Scientist: The target is the transcriptional regulator TrmB from Nitrosopumilus, possibly a single domain of it.

Target sequence: MTSVGVQETIGSEYDSISNSIKLILKKFGTTENEFKVYRHLIKNGPQHANKVGKELKIYRTETYRLLKSLQQKGMVNIIFDKPSKFAAIDYAKALDHLINTQISRLNELRLVRDSLLK

Starting minibinder: HRYTRREIEEPIQFPYDEVKYEDEDLATRLKAAYSEEVAKLPDGPTAEQLDRAYDRALRRARQ

The two are predicted to dock like this:
Amino acid sequence: MTSVGVQETIGSEYDSISNSIKLILKKFGTTENEFKVYRHLIKNGPQHANKVGKELKIYRTETYRLLKSLQQKGMVNIIFDKPSKFAAIDYAKALDHLINTQISRLNELRLVRDSLLK
Amino acid sequence: HRYTRREIEEPIQFPYDEVKYEDEDLATRLKAAYSEEVAKLPDGPTAEQLDRAYDRALRRARQ
């Protein structure tokens, strides 16, 4: 039966879509390791930071730094539990957060320009 | 990536959070020991150096 084969074909297209999203996110400031963590959480669902680090073979301090950076970028949420879990935000919402951040930066830059021109 | 002093001074939350829910006294000792171990590192430490400092601090905190 071909349903598994269709899913594997869709998985190949999913990989292609993931690469396109990767390029967009990297263009707007997401690092390679940040994307690795984000994609990992998309695939695996919410996880504790130590599990993320162990599975991706990233040092614990760096894993925490990456998760905080992703959270500040609106790509990851914290689920308050004991201990907390980190969950990826859906691609569409993550892009909205990125866009809003860029709009805010451009507005700040405009104010700085106006101040300097005076 | 080399860590700035500002990044280092922000507490590492996820290991403390896990230990804190199991043993709050241990978490307090770990936090203090980690600060001491990080202070021994040169400026701009790597993630590996910080990870090893955390391991040293954890061993100290556990005795």

Colleague: Every structure and every effect on binding here is computed rather than measured.

Scientist: In the binder, loop residue Tyr3 touches target Thr61, Glu62 and Arg65, Glu18 in helix 1 meets target Asn50 and Pro83, and Asp51 in helix 3 forms a salt bridge with target Arg60. Does Tyr3Arg + Glu18Ser + Asp51Arg push affinity up or down?

Colleague: Far down, in the prediction, and the mutant cannot be placed reliably on the target. New arginines facing target arginines probably cause repulsion, though no single substitution can be blamed.

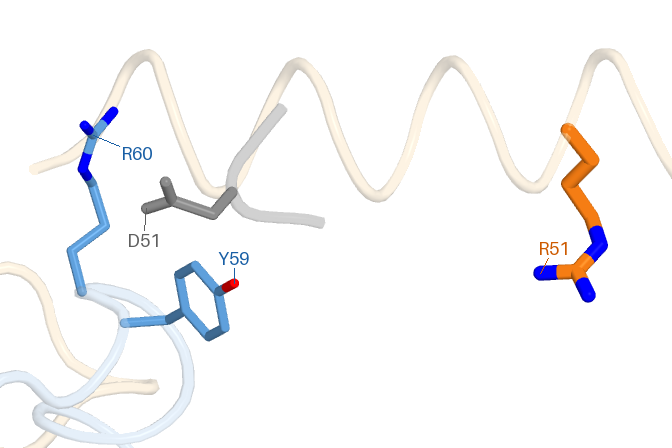
Asp51Arg is overlaid on the earlier pose, with the old side chain gray, the new one orange, and target Tyr59 and Arg60 blue. Only one of the repeated predictions is pictured each time, with dashes for its possible hydrogen bonds; the discussion ignores those that don't recur across predictions.

Scientist: In binder helix 3, Leu50 rests on target Thr61, while Tyr54 lies against target Arg60 and Asp55 pairs with its charge. Could Leu50Glu + Tyr54Phe + Asp55Asn cost the binder some grip?

Colleague: Yes, the predicted grip loosens greatly, leaving no dependable binding arrangement. Putting a charge where leucine packed may be costly, but the other substitutions could contribute.

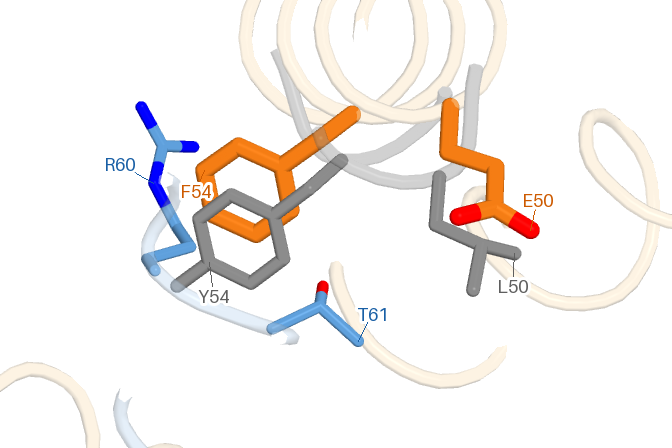
Tyr54Phe and Leu50Glu are overlaid on the earlier pose beside target Arg60 and Thr61.

Scientist: In binder helix 1, Glu7 grazes target Arg65 and Glu10 forms a salt bridge with target Lys68. Does Glu7Met + Glu10Gly + Leu50Lys, which also replaces the leucine on target Thr61, cost us anything?

Colleague: Yes, much of the predicted binding is lost, and the placement is uncertain. Glycine cannot make that salt bridge and tends to destabilize helices, while lysine may be unwelcome near this basic surface.

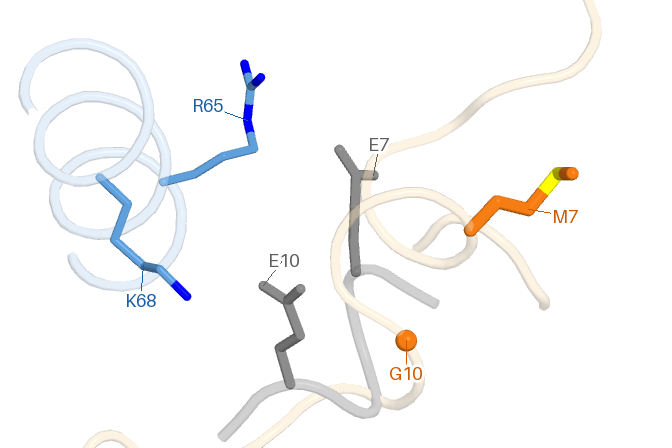
Glu10Gly and Glu7Met are superimposed on the earlier pose near target Arg65 and Lys68.

Scientist: Binder Ile12, in helix 1, brushes target Thr61 and Tyr64. Tell me whether Ile12Phe + Glu18Gln + Asp51Asn, which also changes the acids by target Asn50 and Arg60, raises, lowers or preserves binding.

Colleague: It lowers predicted binding sharply, with no trustworthy complex to inspect. The amides keep roughly the shape of the acids, so lost charge is a plausible cause, as is crowding by the phenylalanine.

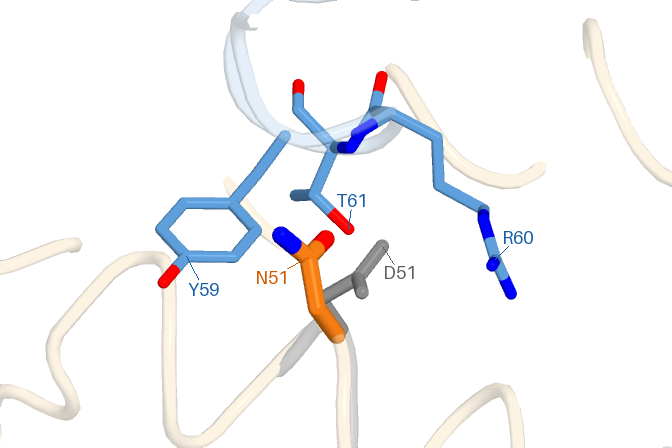
Asp51Asn is laid over the earlier pose with target Tyr59, Arg60 and Thr61.

Scientist: Binder Phe14, in helix 1, leans on target Tyr64, and binder Asp51 and Asp55 both pair with target Arg60. With Phe14Asp + Asp51Gln + Asp55Glu, is binding tightened or loosened?

Colleague: Greatly loosened, by the look of the prediction, which settles on no clear orientation. Removing an aromatic contact together with the charge at binder position 51 probably undermines both contacting helices.

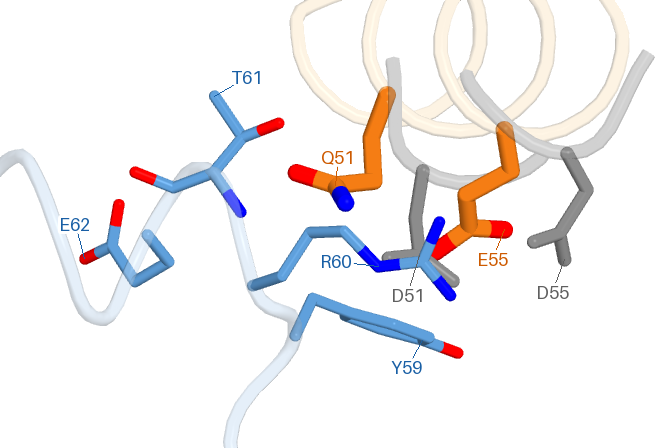
Asp51Gln and Asp55Glu are overlaid on the earlier pose alongside target Tyr59 through Glu62.

Scientist: Binder Glu22, in helix 1, has no consistent target contact. Does Glu22Gln bring stronger binding than the working design has?

Colleague: No, predicted binding is about the same. The glutamine also lacks a steady partner, which may explain the tolerance, although binder Glu18 gains a hydrogen bond to the backbone of target Asn50. The starting sequence remains the working design.

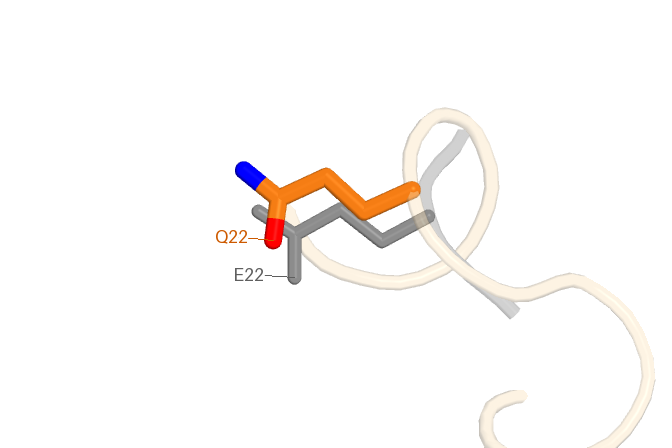
Glu22Gln is shown with no target residue near enough to draw.

Scientist: Binder Glu7 only skims target Arg65. I'd welcome your opinion on whether Glu7Phe pushes affinity up or down.

Colleague: Down a long way, as modelled, with no reliable placement. So light a contact does not explain the drop. Perhaps the acid complements the nearby positive charges, or the ring is hard to accommodate.

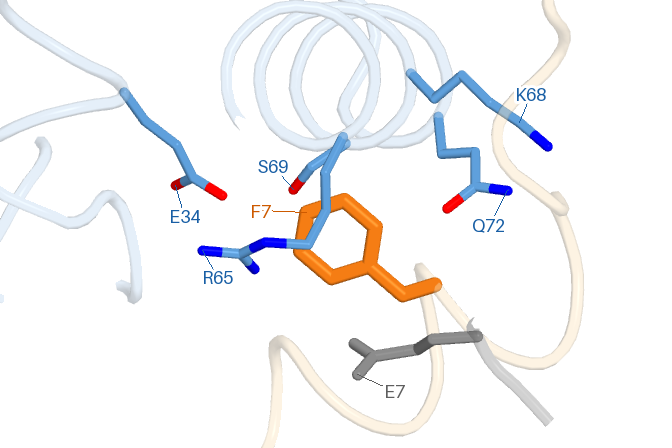
Glu7Phe is superimposed on the earlier pose near target Glu34, Arg65, Lys68, Ser69 and Gln72.

Scientist: Binder Tyr3 hydrogen-bonds to target Glu62, while Ala47 and Glu48 in binder helix 3 sit against target Tyr59. Could Tyr3Met + Ala47Leu + Glu48His cost some grip?

Colleague: Yes, the modelled grip loosens severely, and the new contacts cannot be assigned. Methionine lacks the tyrosine's ring and hydroxyl, and leucine may be too large for the alanine's space.

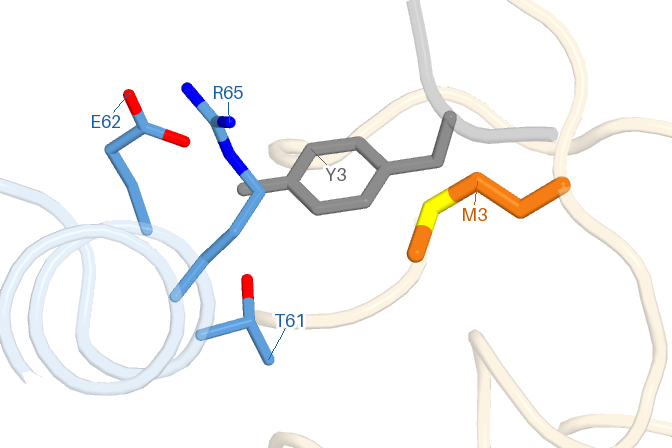
Tyr3Met appears with target Thr61, Glu62 and Arg65.

Scientist: Binder Pro11, in helix 1, lightly touches target Tyr64. Glu24 and Asp25, in binder helix 2, have no steady target partners. Does Pro11Gln + Glu24Pro + Asp25Pro cost us any binding?

Colleague: No, it gains predicted binding and becomes the working design. Binder Gln11 nestles against target Thr61 and hydrogen-bonds to its backbone, while the new prolines make no lasting target contact. That threonine also gains packing from binder Ala47 and hydrogen bonds from binder Asp51, though binder Asp51 and Asp55 lose their salt bridges to target Arg60. A closer fit around the threonine probably helps, but the prolines could contribute by shaping the binder.

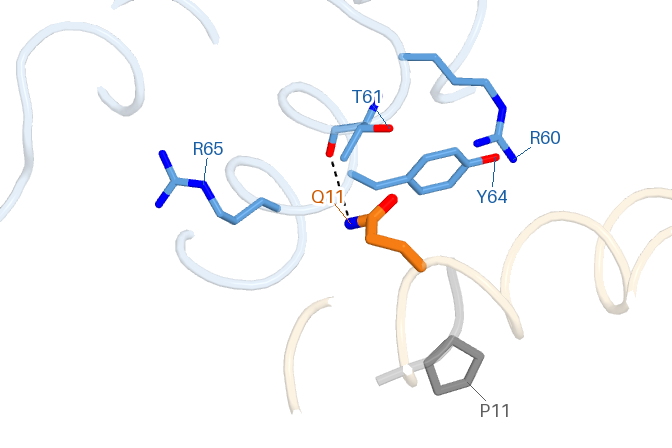
Pro11Gln is shown among target Arg60, Thr61, Tyr64 and Arg65.

Scientist: Binder Phe14 still lies against target Tyr64. Does Phe14Tyr raise, lower or preserve binding?

Colleague: It raises predicted binding, so it is carried forward. Binder Tyr14 keeps the contact with target Tyr64, and binder Tyr21 picks up packing against target Pro83. No hydrogen bond from the added hydroxyl to the target appears, so the contacts only partly explain the gain.

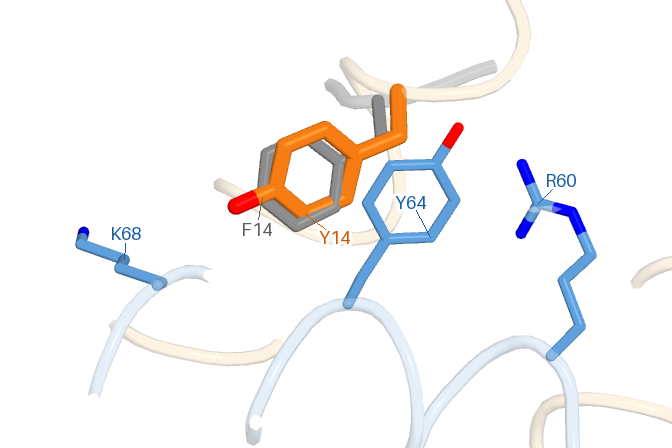
Phe14Tyr appears beside target Arg60, Tyr64 and Lys68.

Scientist: In this working design, binder Glu18 forms a salt bridge with target Arg60, and both touches and hydrogen-bonds to target Tyr64. With Glu18Asp, is binding tightened or loosened?

Colleague: Much loosened, going by the prediction. The aspartate merely brushes target Asn50 and Pro83. Binder Asp51 and Asp55 regain their bridges to target Arg60, but packing against target Lys68 and Thr61 is reduced, and binder Glu48 loses its hydrogen bond to target Tyr59. The charge is unchanged, so glutamate's extra reach seems to matter.

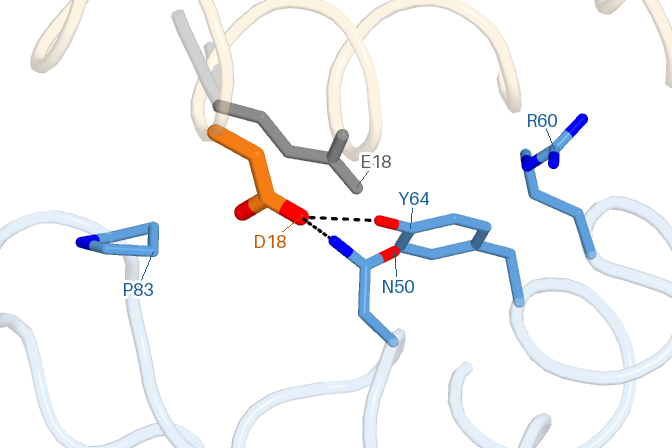
Glu18Asp is shown with target Asn50, Arg60, Tyr64 and Pro83.

Scientist: Binder Pro15, in helix 1, just reaches target Arg60. Does Pro15Ala bring about stronger binding?

Colleague: No, predicted binding weakens greatly, and no convincing complex emerges. Alanine usually suits a helix better than proline, and the faint original contact offers no explanation.

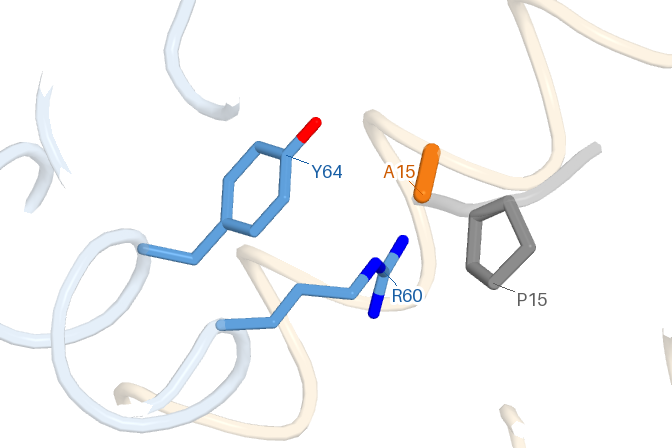
Pro15Ala is overlaid on the earlier pose by target Arg60 and Tyr64.

Scientist: In binder helix 1, Glu9 and Glu22 lack steady target contacts, and Pro15 grazes target Arg60. Would Glu9Arg + Pro15Ala + Glu22Gln push affinity up or down?

Colleague: Up, as predicted, and all three enter the working design. Binder Arg9 has no regular partner, Ala15 grazes target Arg60, and Gln22 brushes target Lys82. Binder Arg6 now lies near the like charge of target Lys68, and binder Tyr21 leaves target Pro83. These contacts do not explain the gain. Pro15Ala alone was harmful and Glu22Gln was neutral in the starting design, so the effect seems to depend on the surrounding sequence.

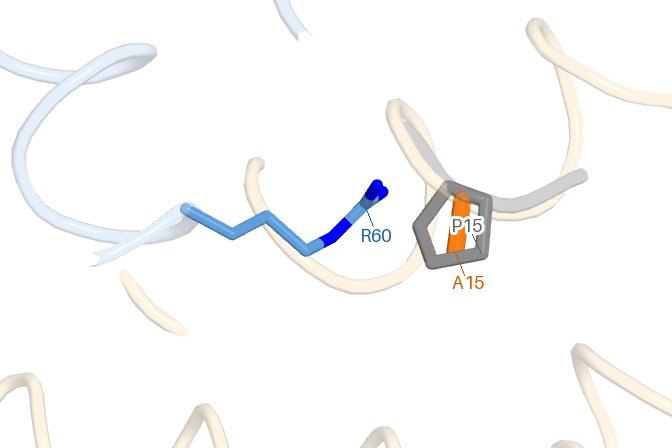
Pro15Ala appears next to target Arg60.

Scientist: Binder Arg6, in helix 1, sits near target Lys68. Binder Glu18 holds target Arg60 and Tyr64, and binder Glu48 hydrogen-bonds to target Tyr59. Could Arg6Ala + Glu18Lys + Glu48Arg cost some grip?

Colleague: Yes, the expected grip is far looser. Binder Ala6 has no steady contact, Lys18 only skims target Asn50, and Arg48 rests on target Tyr59 without the hydrogen bond. Binder Glu10 also loses target Lys68. Reversing two negative charges against a basic surface probably outweighs any relief from removing the arginine.

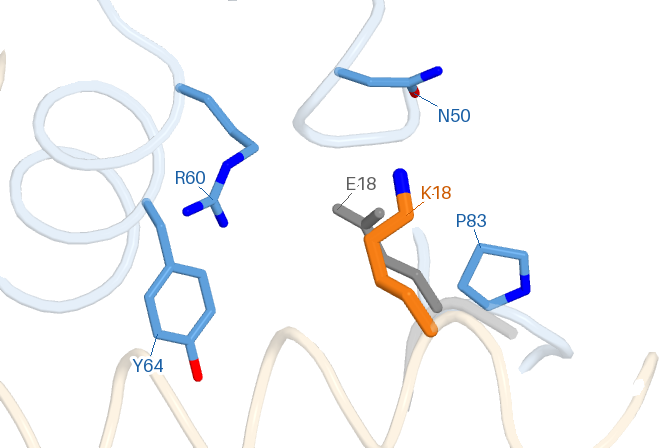
Glu18Lys is shown among target Asn50, Arg60, Tyr64 and Pro83.

Scientist: Binder Asp55, in helix 3, now has no consistent target contact. Does Asp55Glu cost us anything?

Colleague: No cost; predicted binding holds about level. The glutamate finds no steady partner either, which is probably why its length matters little. The working design keeps the aspartate.

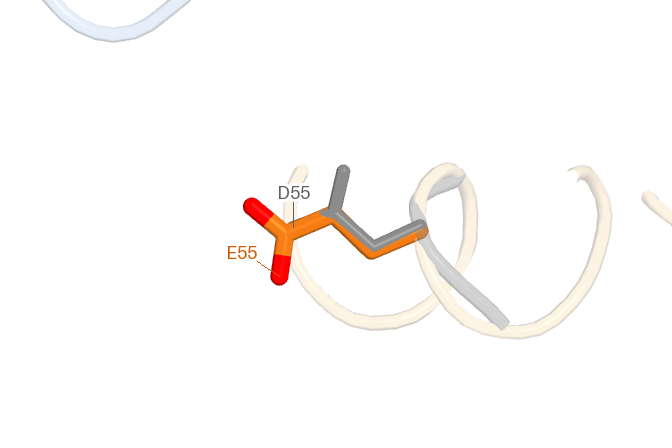
Asp55Glu is shown with no target residue within drawing distance.

Scientist: Binder Gln11 hydrogen-bonds to target Thr61, and binder Glu18 and Tyr54 both engage target Arg60. Tell me whether Gln11Leu + Glu18Val + Tyr54Met raises, lowers or preserves binding.

Colleague: It lowers computed binding drastically, leaving the binder's position unresolved. Leucine and valine cannot supply the side-chain hydrogen bonds or the salt bridge, and losing the ring may add to the damage.

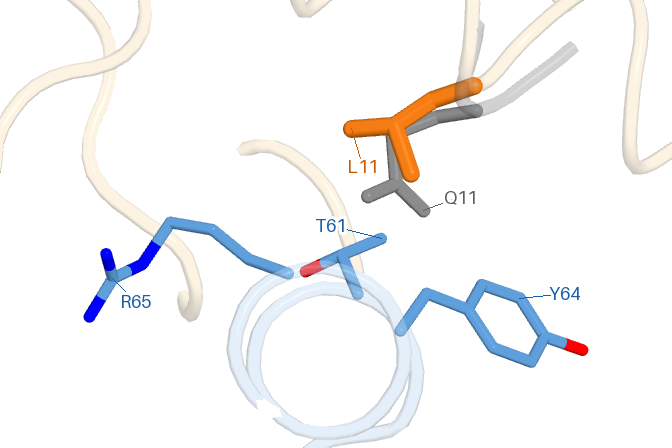
Gln11Leu appears with target Thr61, Tyr64 and Arg65.

Scientist: Binder Tyr3 hydrogen-bonds to target Glu62 and binder Gln11 to the backbone of target Thr61, while binder Gln22 brushes target Lys82. With Tyr3Phe + Gln11Leu + Gln22Glu, is binding tightened or loosened?

Colleague: Loosened, by the look of the model. Binder Phe3 still covers target Thr61 and Arg65, Leu11 meets target Thr61 and Tyr64, and Glu22 has no steady partner. New packing appears at target Ala49 and Glu62, but both hydrogen bonds go, as does the bridge from binder Glu10 to target Lys68. The extra packing apparently cannot replace those polar contacts.

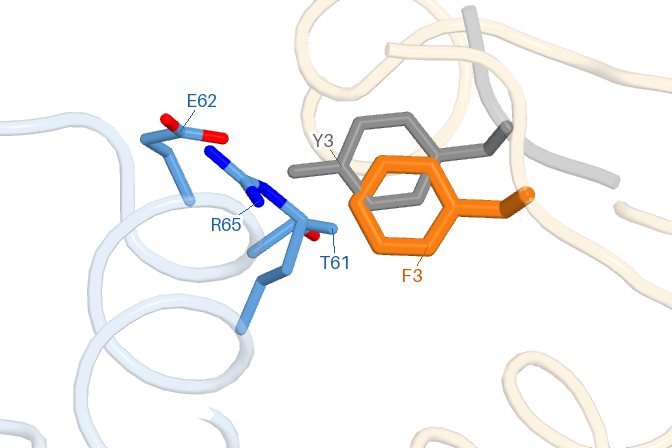
Tyr3Phe is shown beside target Thr61, Glu62 and Arg65.

Scientist: Binder Tyr34, in helix 2, scarcely reaches target Thr61, while binder Glu18 and Tyr54 contact target Arg60. Does Glu18Tyr + Tyr34Arg + Tyr54Gly bring stronger binding than the working design has?

Colleague: No, predicted binding weakens a great deal, with no dependable arrangement. Target Arg60 would lose both an acidic partner and an aromatic neighbour, and glycine may destabilize binder helix 3.

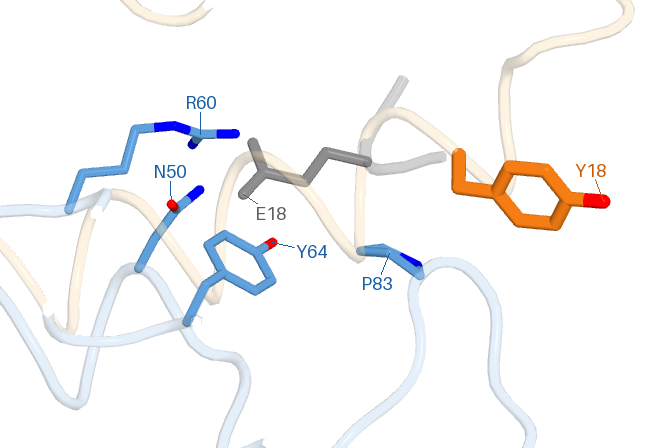
Glu18Tyr is laid over the earlier pose with target Asn50, Arg60, Tyr64 and Pro83.

Scientist: Binder Tyr54 lies against target Arg60. In your opinion, does Tyr54Ile alone push affinity up or down?

Colleague: Far down, in the prediction. Isoleucine still touches target Arg60, but binder Glu18 loses its salt bridge there. Binder Ala47 loses packing against target Thr61, and binder Asp51 its bond to that residue's backbone. New hydrogen bonds from binder Tyr3 and Ala47 apparently do not compensate. The tyrosine may help position the arginine for its other partners.

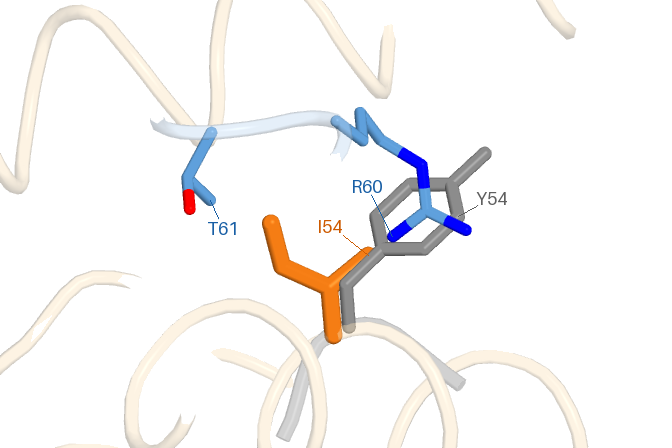
Tyr54Ile appears with target Arg60 and Thr61.

Scientist: Which design comes out best overall?

Colleague: The one carrying Glu9Arg + Pro11Gln + Phe14Tyr + Pro15Ala + Glu22Gln + Glu24Pro + Asp25Pro. It is predicted to bind far better than the start, with a confidently modelled interface.

Final sequence: HRYTRREIREQIQYAYDEVKYQDPPLATRLKAAYSEEVAKLPDGPTAEQLDRAYDRALRRARQ

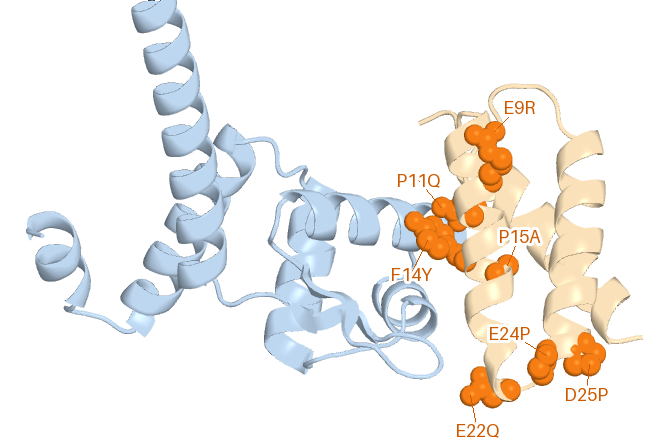
The whole final complex has the target pale blue, the binder pale orange, and side chains that differ from the start as orange spheres.

Scientist: What does this target want from a binder?

Colleague: The predictions favor well-placed acids and aromatic rings around the target stretch from Tyr59 to Lys68. Target Arg60 is central, met by a glutamate at binder position 18 and a tyrosine at 54. Single substitutions support both choices, since aspartate at the first and isoleucine at the second each do much worse. Another favors tyrosine over phenylalanine at binder position 14, against target Tyr64.

Around target Thr61, the favored binder offers hydrogen bonds from Gln11 and Asp51, with nonpolar packing from Ala47 and Leu50. Binder Tyr3 bonds to target Glu62, binder Glu48 to target Tyr59, and binder Glu10 pairs with target Lys68. These preferences are less certain because they rest on combined substitutions. Binder His1 and Tyr21 add packing but were never varied.

The predictions argue against removing or reversing the interface acids, trading hydrogen-bonding side chains for purely hydrophobic ones, and putting phenylalanine at binder position 7. They tolerate conservative changes at binder positions 22 and 55, but even a lightly contacting position such as 15 needs to be judged together with the rest of the sequence.